# Reshaping a minibinder against toxin CcdB

A methionine on a loop of the toxin CcdB, from Campylobacterota, offers a binder a flexible, oily side chain, and our 87-residue starting minibinder meets it with phenylalanine rings. Every structure and binding effect below is a model prediction, so experiments might show something different.

Target sequence: MAQFDVYPNPNESSAALFPYLVDITNPLHDDLKLRVVVPLCSDGAAIRHLNPIFTIEGKAVYLSVMDIAGVPASLLSKAPVANLSEKHSEIIDAIDFLLNGF

Starting binder: SNIDKMKKELEKVMKKNEKDLKKFRKLKKASYKNEVTEDDFKDVNFKKITKDMKKVYKKYGVKDYKDLIALLATNPELLEVIQKIFN

That methionine is the target's Met66, contacted by binder Phe24, Phe46 and Phe86. Next door, target Asp67 forms a salt bridge with binder Lys28 and a hydrogen bond with binder Tyr32. Each variant is made from, and compared with, the best design so far, called the parent.

## L79F

Suppose L79F is introduced into the binder. What happens to binding? It is predicted to weaken. Binder Leu79, in helix 5, rests against target Ile68 and Ala69, and phenylalanine also reaches Val36 and Gly70. Touching more of the target does not help here, perhaps because a rigid ring fits this surface awkwardly.

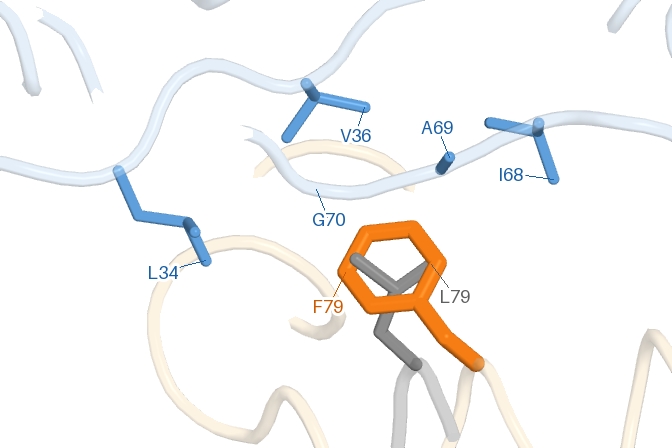
L79F beside target Leu34, Val36, Ile68, Ala69 and Gly70, with the old side chain gray, the new one orange and target residues blue. Only one of the repeated predictions is pictured each time, with dashes for its possible hydrogen bonds; the text goes by what most predictions agree on, which may be fewer bonds.

## N34K/P76K/F86V

Is N34K/P76K/F86V expected to increase affinity? No, a decrease is expected. Binder Asn34 gives up its hydrogen bond to target Asp43, binder Pro76 gives up target Leu34, and neither lysine finds a lasting partner. Binder Val86 keeps target Met66 but falls short of Leu98. Any of these losses could matter.

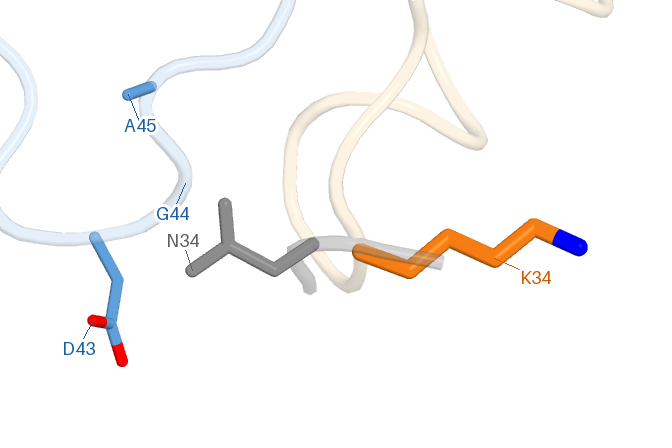
N34K near target Asp43, Gly44 and Ala45.

## F24L/F46M/F86W

If the budget covers only variants predicted to bind better, does F24L/F46M/F86W qualify? It does: modelled binding goes up, and this variant becomes the parent.

Binder Leu24 still meets target Met66, while binder Met46 lets go of it and keeps target Phe102. Binder Trp86 lays a larger ring against target Met66 and Leu98, and binder Lys28 now touches Met66 too. Redistributing bulk around the methionine may improve the fit, but no substitution can be credited alone.

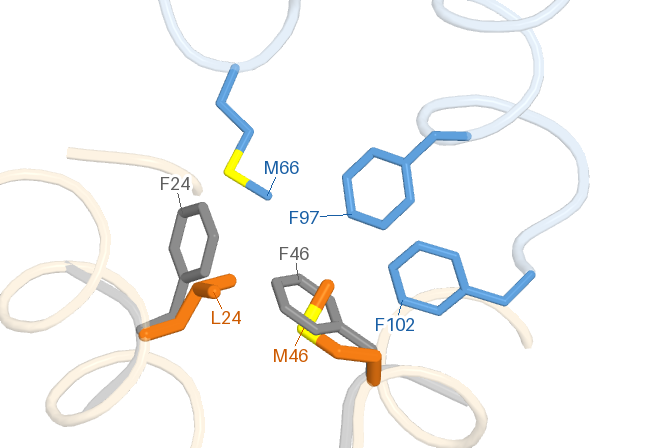
F46M and F24L with target Met66, Phe97 and Phe102.

## W86N

Would swapping the parent for the W86N variant improve our hit? No, the prediction is a large setback. Binder Asn86 still touches target Met66 and adds a hydrogen bond to its backbone, but loses the tryptophan's contact with target Leu98. A small polar amide probably cannot replace the nonpolar surface that the ring buries.

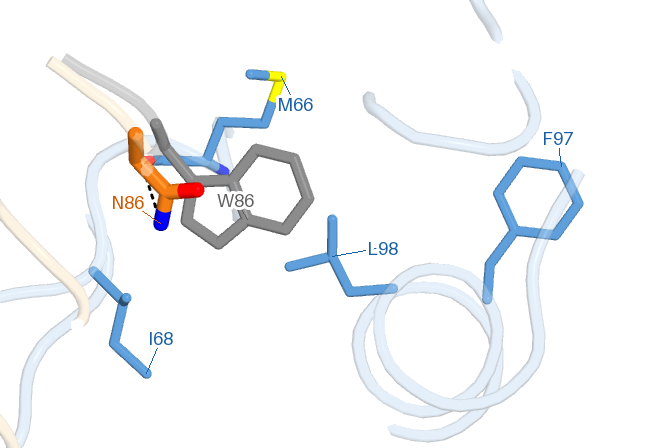
W86N with target Met66, Ile68, Phe97 and Leu98.

## K54I/I69V/P76A

Relative to the parent, should K54I/I69V/P76A raise or lower binding? It is predicted to lower it sharply. Binder Ile54 adds target Leu99 to the existing Asn100 contact, and binder Val69 adds target Thr25 to Ile24 and Val36. Binder Ala76, however, only grazes target Leu34. Losing proline's packing and rigidity may contribute, though the three effects cannot be separated.

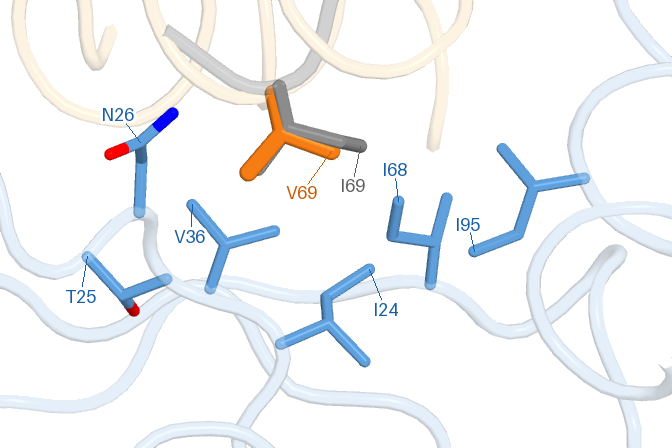
I69V among target Ile24, Thr25, Asn26, Val36, Ile68 and Ile95.

## D67E

What happens to binding if the binder takes on D67E? Probably little, according to the model, so the parent stays. Binder position 67, in helix 4, has no stable contact with the target as either aspartate or glutamate, and the longer side chain carries the same charge.

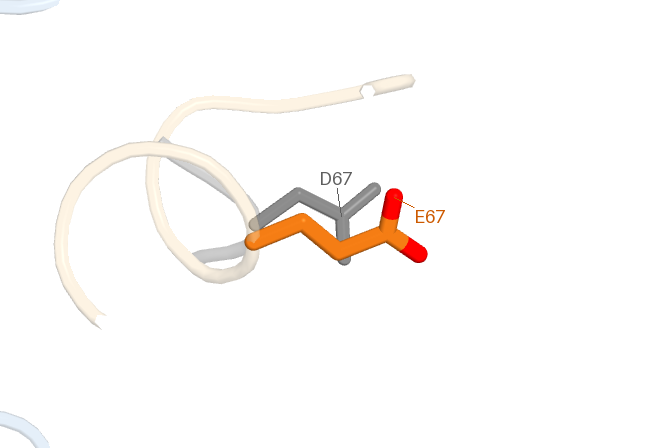
D67E, with no target residue close enough to draw.

## V62H

Should we expect higher affinity from V62H? No, lower affinity is expected. Binder Val62 sits in a loop and just brushes target Leu99, while histidine makes no persistent contact. So small a change at the interface does not readily explain the result.

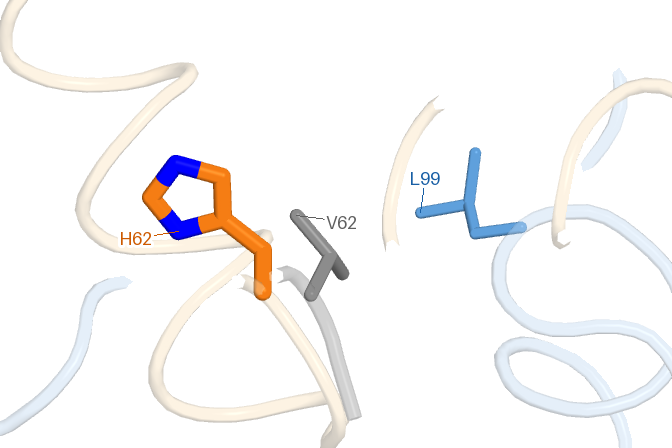
V62H near target Leu99.

## P76F

Does P76F earn a place in a budget reserved for improvements? It does not, as predicted binding goes down. Proline and phenylalanine at this position in the binder's helix 5 both lean on target Leu34, so the contacts offer no explanation. Proline's compact ring and restricted backbone may help seat the helix.

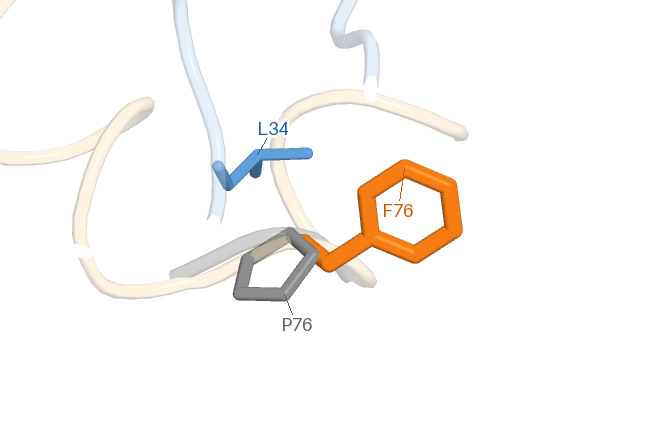
P76F against target Leu34.

## T50D/L79W/N87F

Would trading the parent for T50D/L79W/N87F be a step forward? No, it is a large predicted setback. In the parent, binder Thr50 meets target Gly101, binder Leu79 meets target Ala69, and binder Asn87 skims target Met66 and Asp67. The variant cannot be placed reliably on the target, so its contacts are unknown. The new charge and the added bulk are both plausible liabilities.

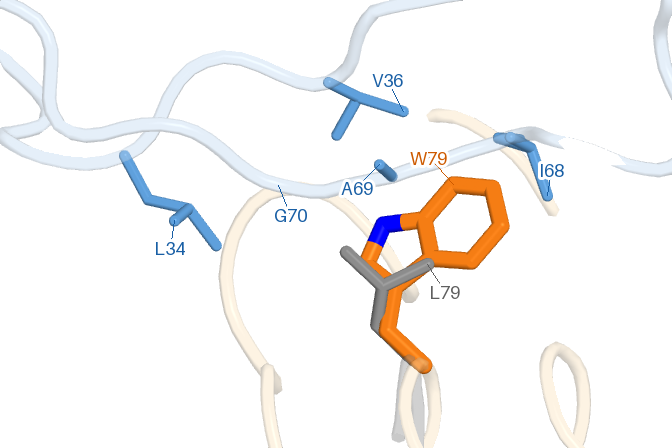
L79W laid onto the parent's pose, with target Leu34, Val36, Ile68, Ala69 and Gly70.

## K47W

Is K47W likely to raise or lower binding? Lower it, the model predicts. Binder Lys47, in helix 3, hardly reaches target Phe102, whereas tryptophan settles against it. Meanwhile, binder Met46 leaves Phe102 for target Leu50. The new ring may simply displace a neighbor that serves that spot better.

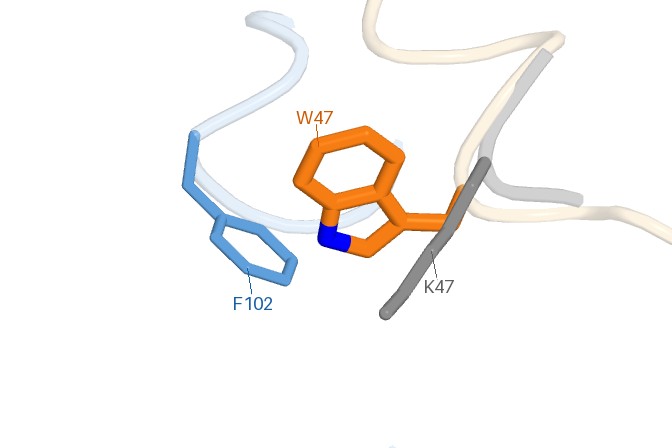
K47W beside target Phe102.

## N34Y

Suppose we introduce N34Y. How does binding respond? It is expected to weaken. The hydrogen bond from binder Asn34 to target Asp43 disappears, and tyrosine makes only glancing contact with target Ala45. Lysine loses the same bond in N34K/P76K/F86V, which suggests that a short polar side chain suits this binder loop.

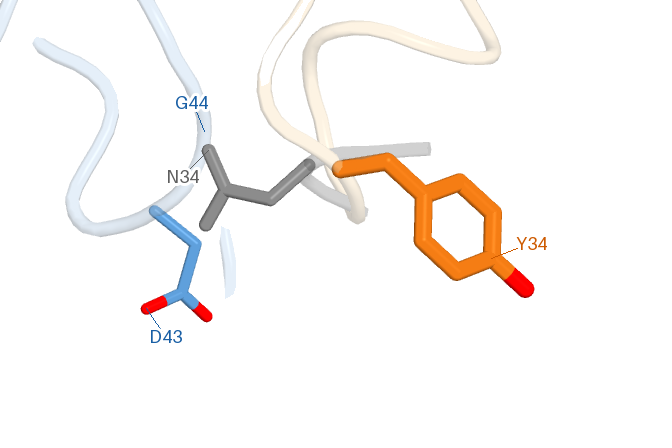
N34Y near target Asp43 and Gly44.

## L79M

Is L79M expected to increase affinity? Yes, an increase is expected, and this variant becomes the parent.

Binder Leu79 touches only target Ala69 in the outgoing parent, while methionine spans Leu34, Val36, Ala69 and Gly70. Binder Lys66 also gains a backbone hydrogen bond with target Asn26. Phenylalanine reaches much the same patch yet fares worse than leucine, so the likely advantage is a slender, flexible chain that can follow the surface.

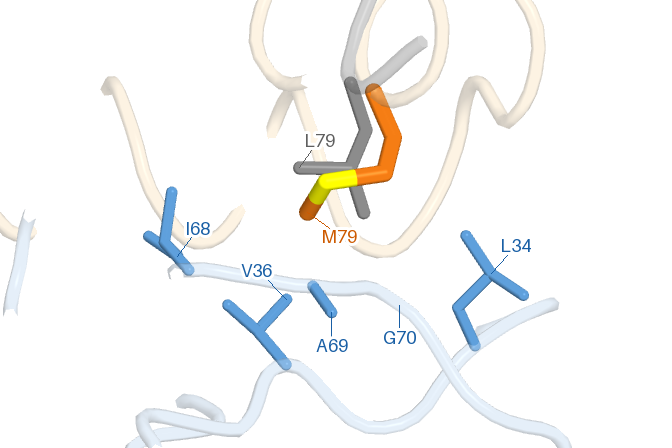
L79M with target Leu34, Val36, Ile68, Ala69 and Gly70.

## E38N/K54L/P76L

With funds only for improvements, does E38N/K54L/P76L make the cut? No, computed binding falls steeply. Binder Asn38 keeps its contact with target Ile47 and adds hydrogen bonds to the backbone of Ala46, Ile47 and Arg48. But binder Leu54 cannot make lysine's hydrogen bond to target Asn100, and binder Leu76 keeps target Leu34 while losing Lys33. Backbone bonds between the binder's helix 4 and target Asn26 also vanish. Together, the losses seem to outweigh the gains.

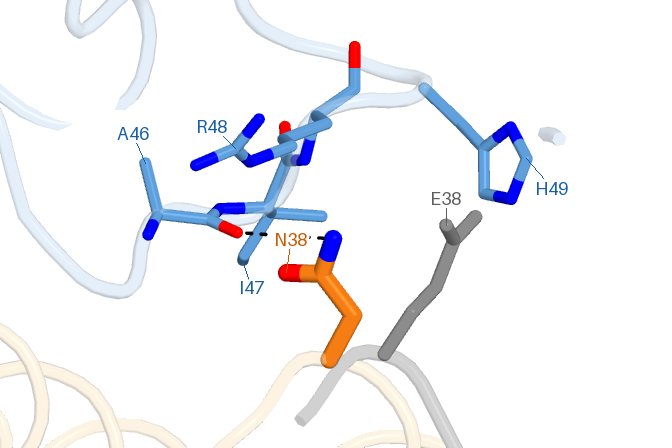
E38N beside target Ala46, Ile47, Arg48 and His49.

## I69Q/A70H/A73V

Would replacing the parent with I69Q/A70H/A73V improve our hit? No, the model predicts a major setback. All three substitutions sit in the binder's helix 4. Gln69 hydrogen-bonds to the backbone of target Ile24 and Asn26, but brings a polar group to a largely oily patch.

Binder His70 and Val73 both touch target His29, yet the alanines' backbone hydrogen bonds are gone: Ala70's with target Asn26, and Ala73's with target Lys33 and Leu34. Larger side chains may hold the helix too far away.

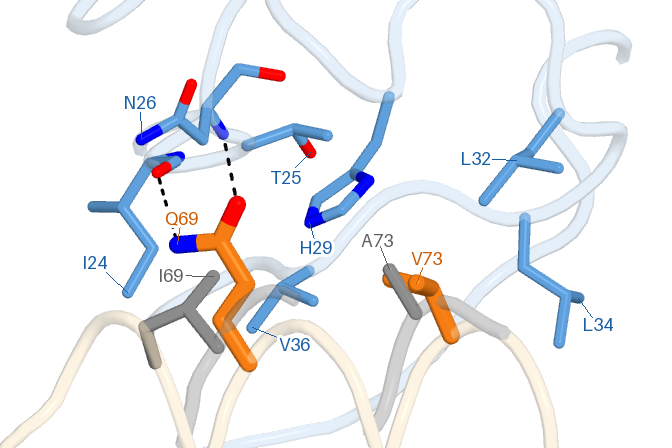
I69Q and A73V with target Ile24, Thr25, Asn26, His29, Leu32, Leu34 and Val36.

## N87D

Would N87D raise or lower binding relative to the parent? Most likely neither: predicted binding is about level, and the parent is kept. Asn87, the binder's last residue, lightly touches target Met66 and Asp67, and aspartate holds no steady contact. This chain end appears to contribute little.

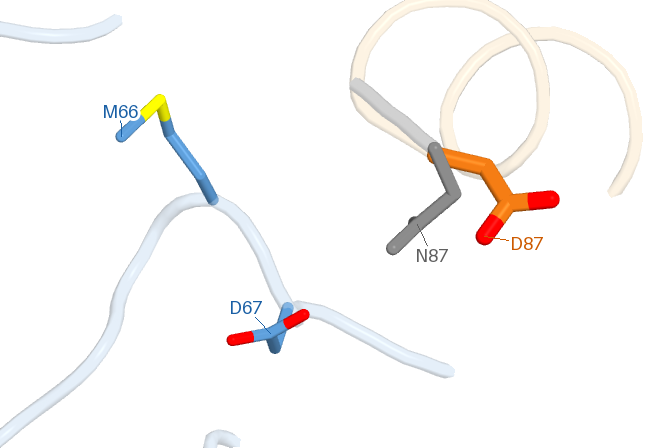
N87D near target Met66 and Asp67.

## M46L/Y57F/W86N

What would M46L/Y57F/W86N do to binding? It is predicted to weaken it greatly. Binder Leu46 and Phe57 preserve the contacts with target Phe102 and Leu99, respectively. Binder Asn86 again bonds to the backbone of target Met66 and loses Leu98. Since W86N alone is so costly in an earlier parent, it is the leading suspect.

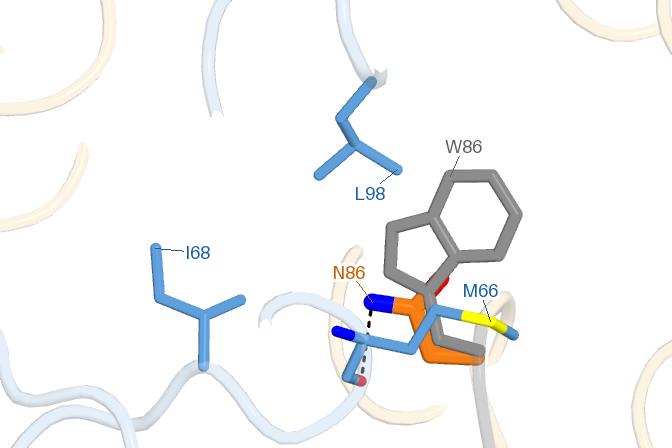
W86N with target Met66, Ile68 and Leu98.

## L68F

Is a gain in affinity expected from L68F? No, essentially no change is expected, and the parent stays. Leucine and phenylalanine at binder position 68 both lie against target Leu99. There seems to be room for a ring here, but little to gain from it.

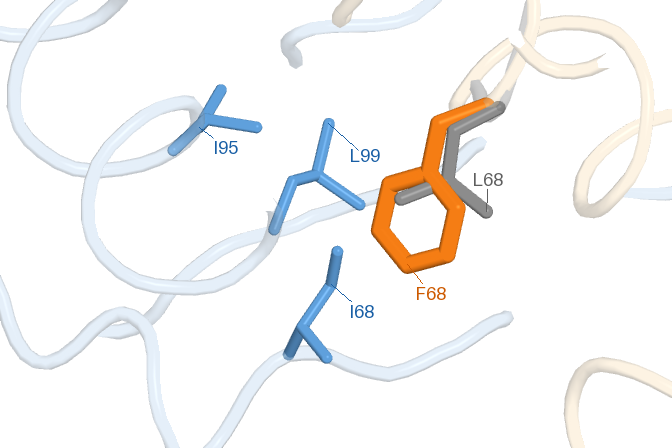
Binder substitution L68F with target Ile68, Ile95 and Leu99.

## The resulting design

The best design overall carries F24L/F46M/L79M/F86W. It is predicted to bind far better than the starting binder, and its interface is modelled with confidence.

Final binder: SNIDKMKKELEKVMKKNEKDLKKLRKLKKASYKNEVTEDDFKDVNMKKITKDMKKVYKKYGVKDYKDLIALLATNPELMEVIQKIWN

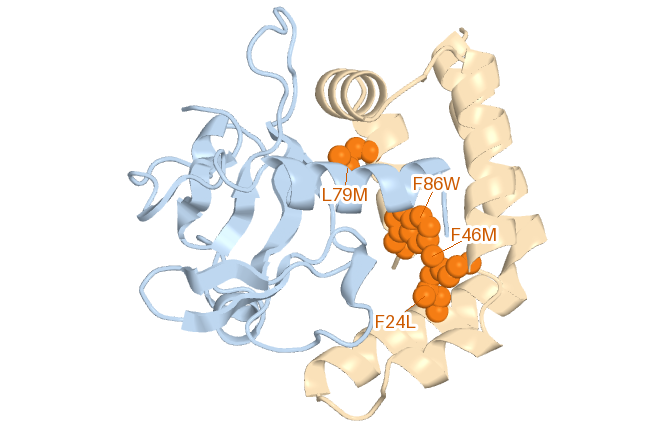
The whole final complex, with the target pale blue, the binder pale orange and the side chains changed by F24L/F46M/L79M/F86W as orange spheres.

## What CcdB wants from a binder

The predictions favor nonpolar side chains matched in shape to each patch. The clearest cases are a large aromatic at binder position 86, bridging target Met66 and Leu98, and a flexible methionine at binder position 79, across target Leu34, Val36, Ala69 and Gly70. Binder Leu24 and Met46 cover target Met66 and Phe102, though their benefit is seen only together with Trp86.

Along the target's stretch from Ile24 to Val36, the favored design keeps binder Ile69, small alanines at 70 and 73, and Pro76. Of these, only the proline is tested alone. It also retains the polar links from binder Lys28 and Tyr32 to target Asp67, and from binder Lys54 to target Asn100. Binder Asn34 is preferred to the replacements tried, although its bond to target Asp43 is not a steady feature of the final model.

The predictions argue against a small polar residue at binder position 86 and against aromatic rings at 34, 47, 62, 76 and 79, while the modest changes at 67, 68 and 87 make little difference. Extra contacts alone are a poor guide, since several variants gain packing or hydrogen bonds and still lose predicted affinity.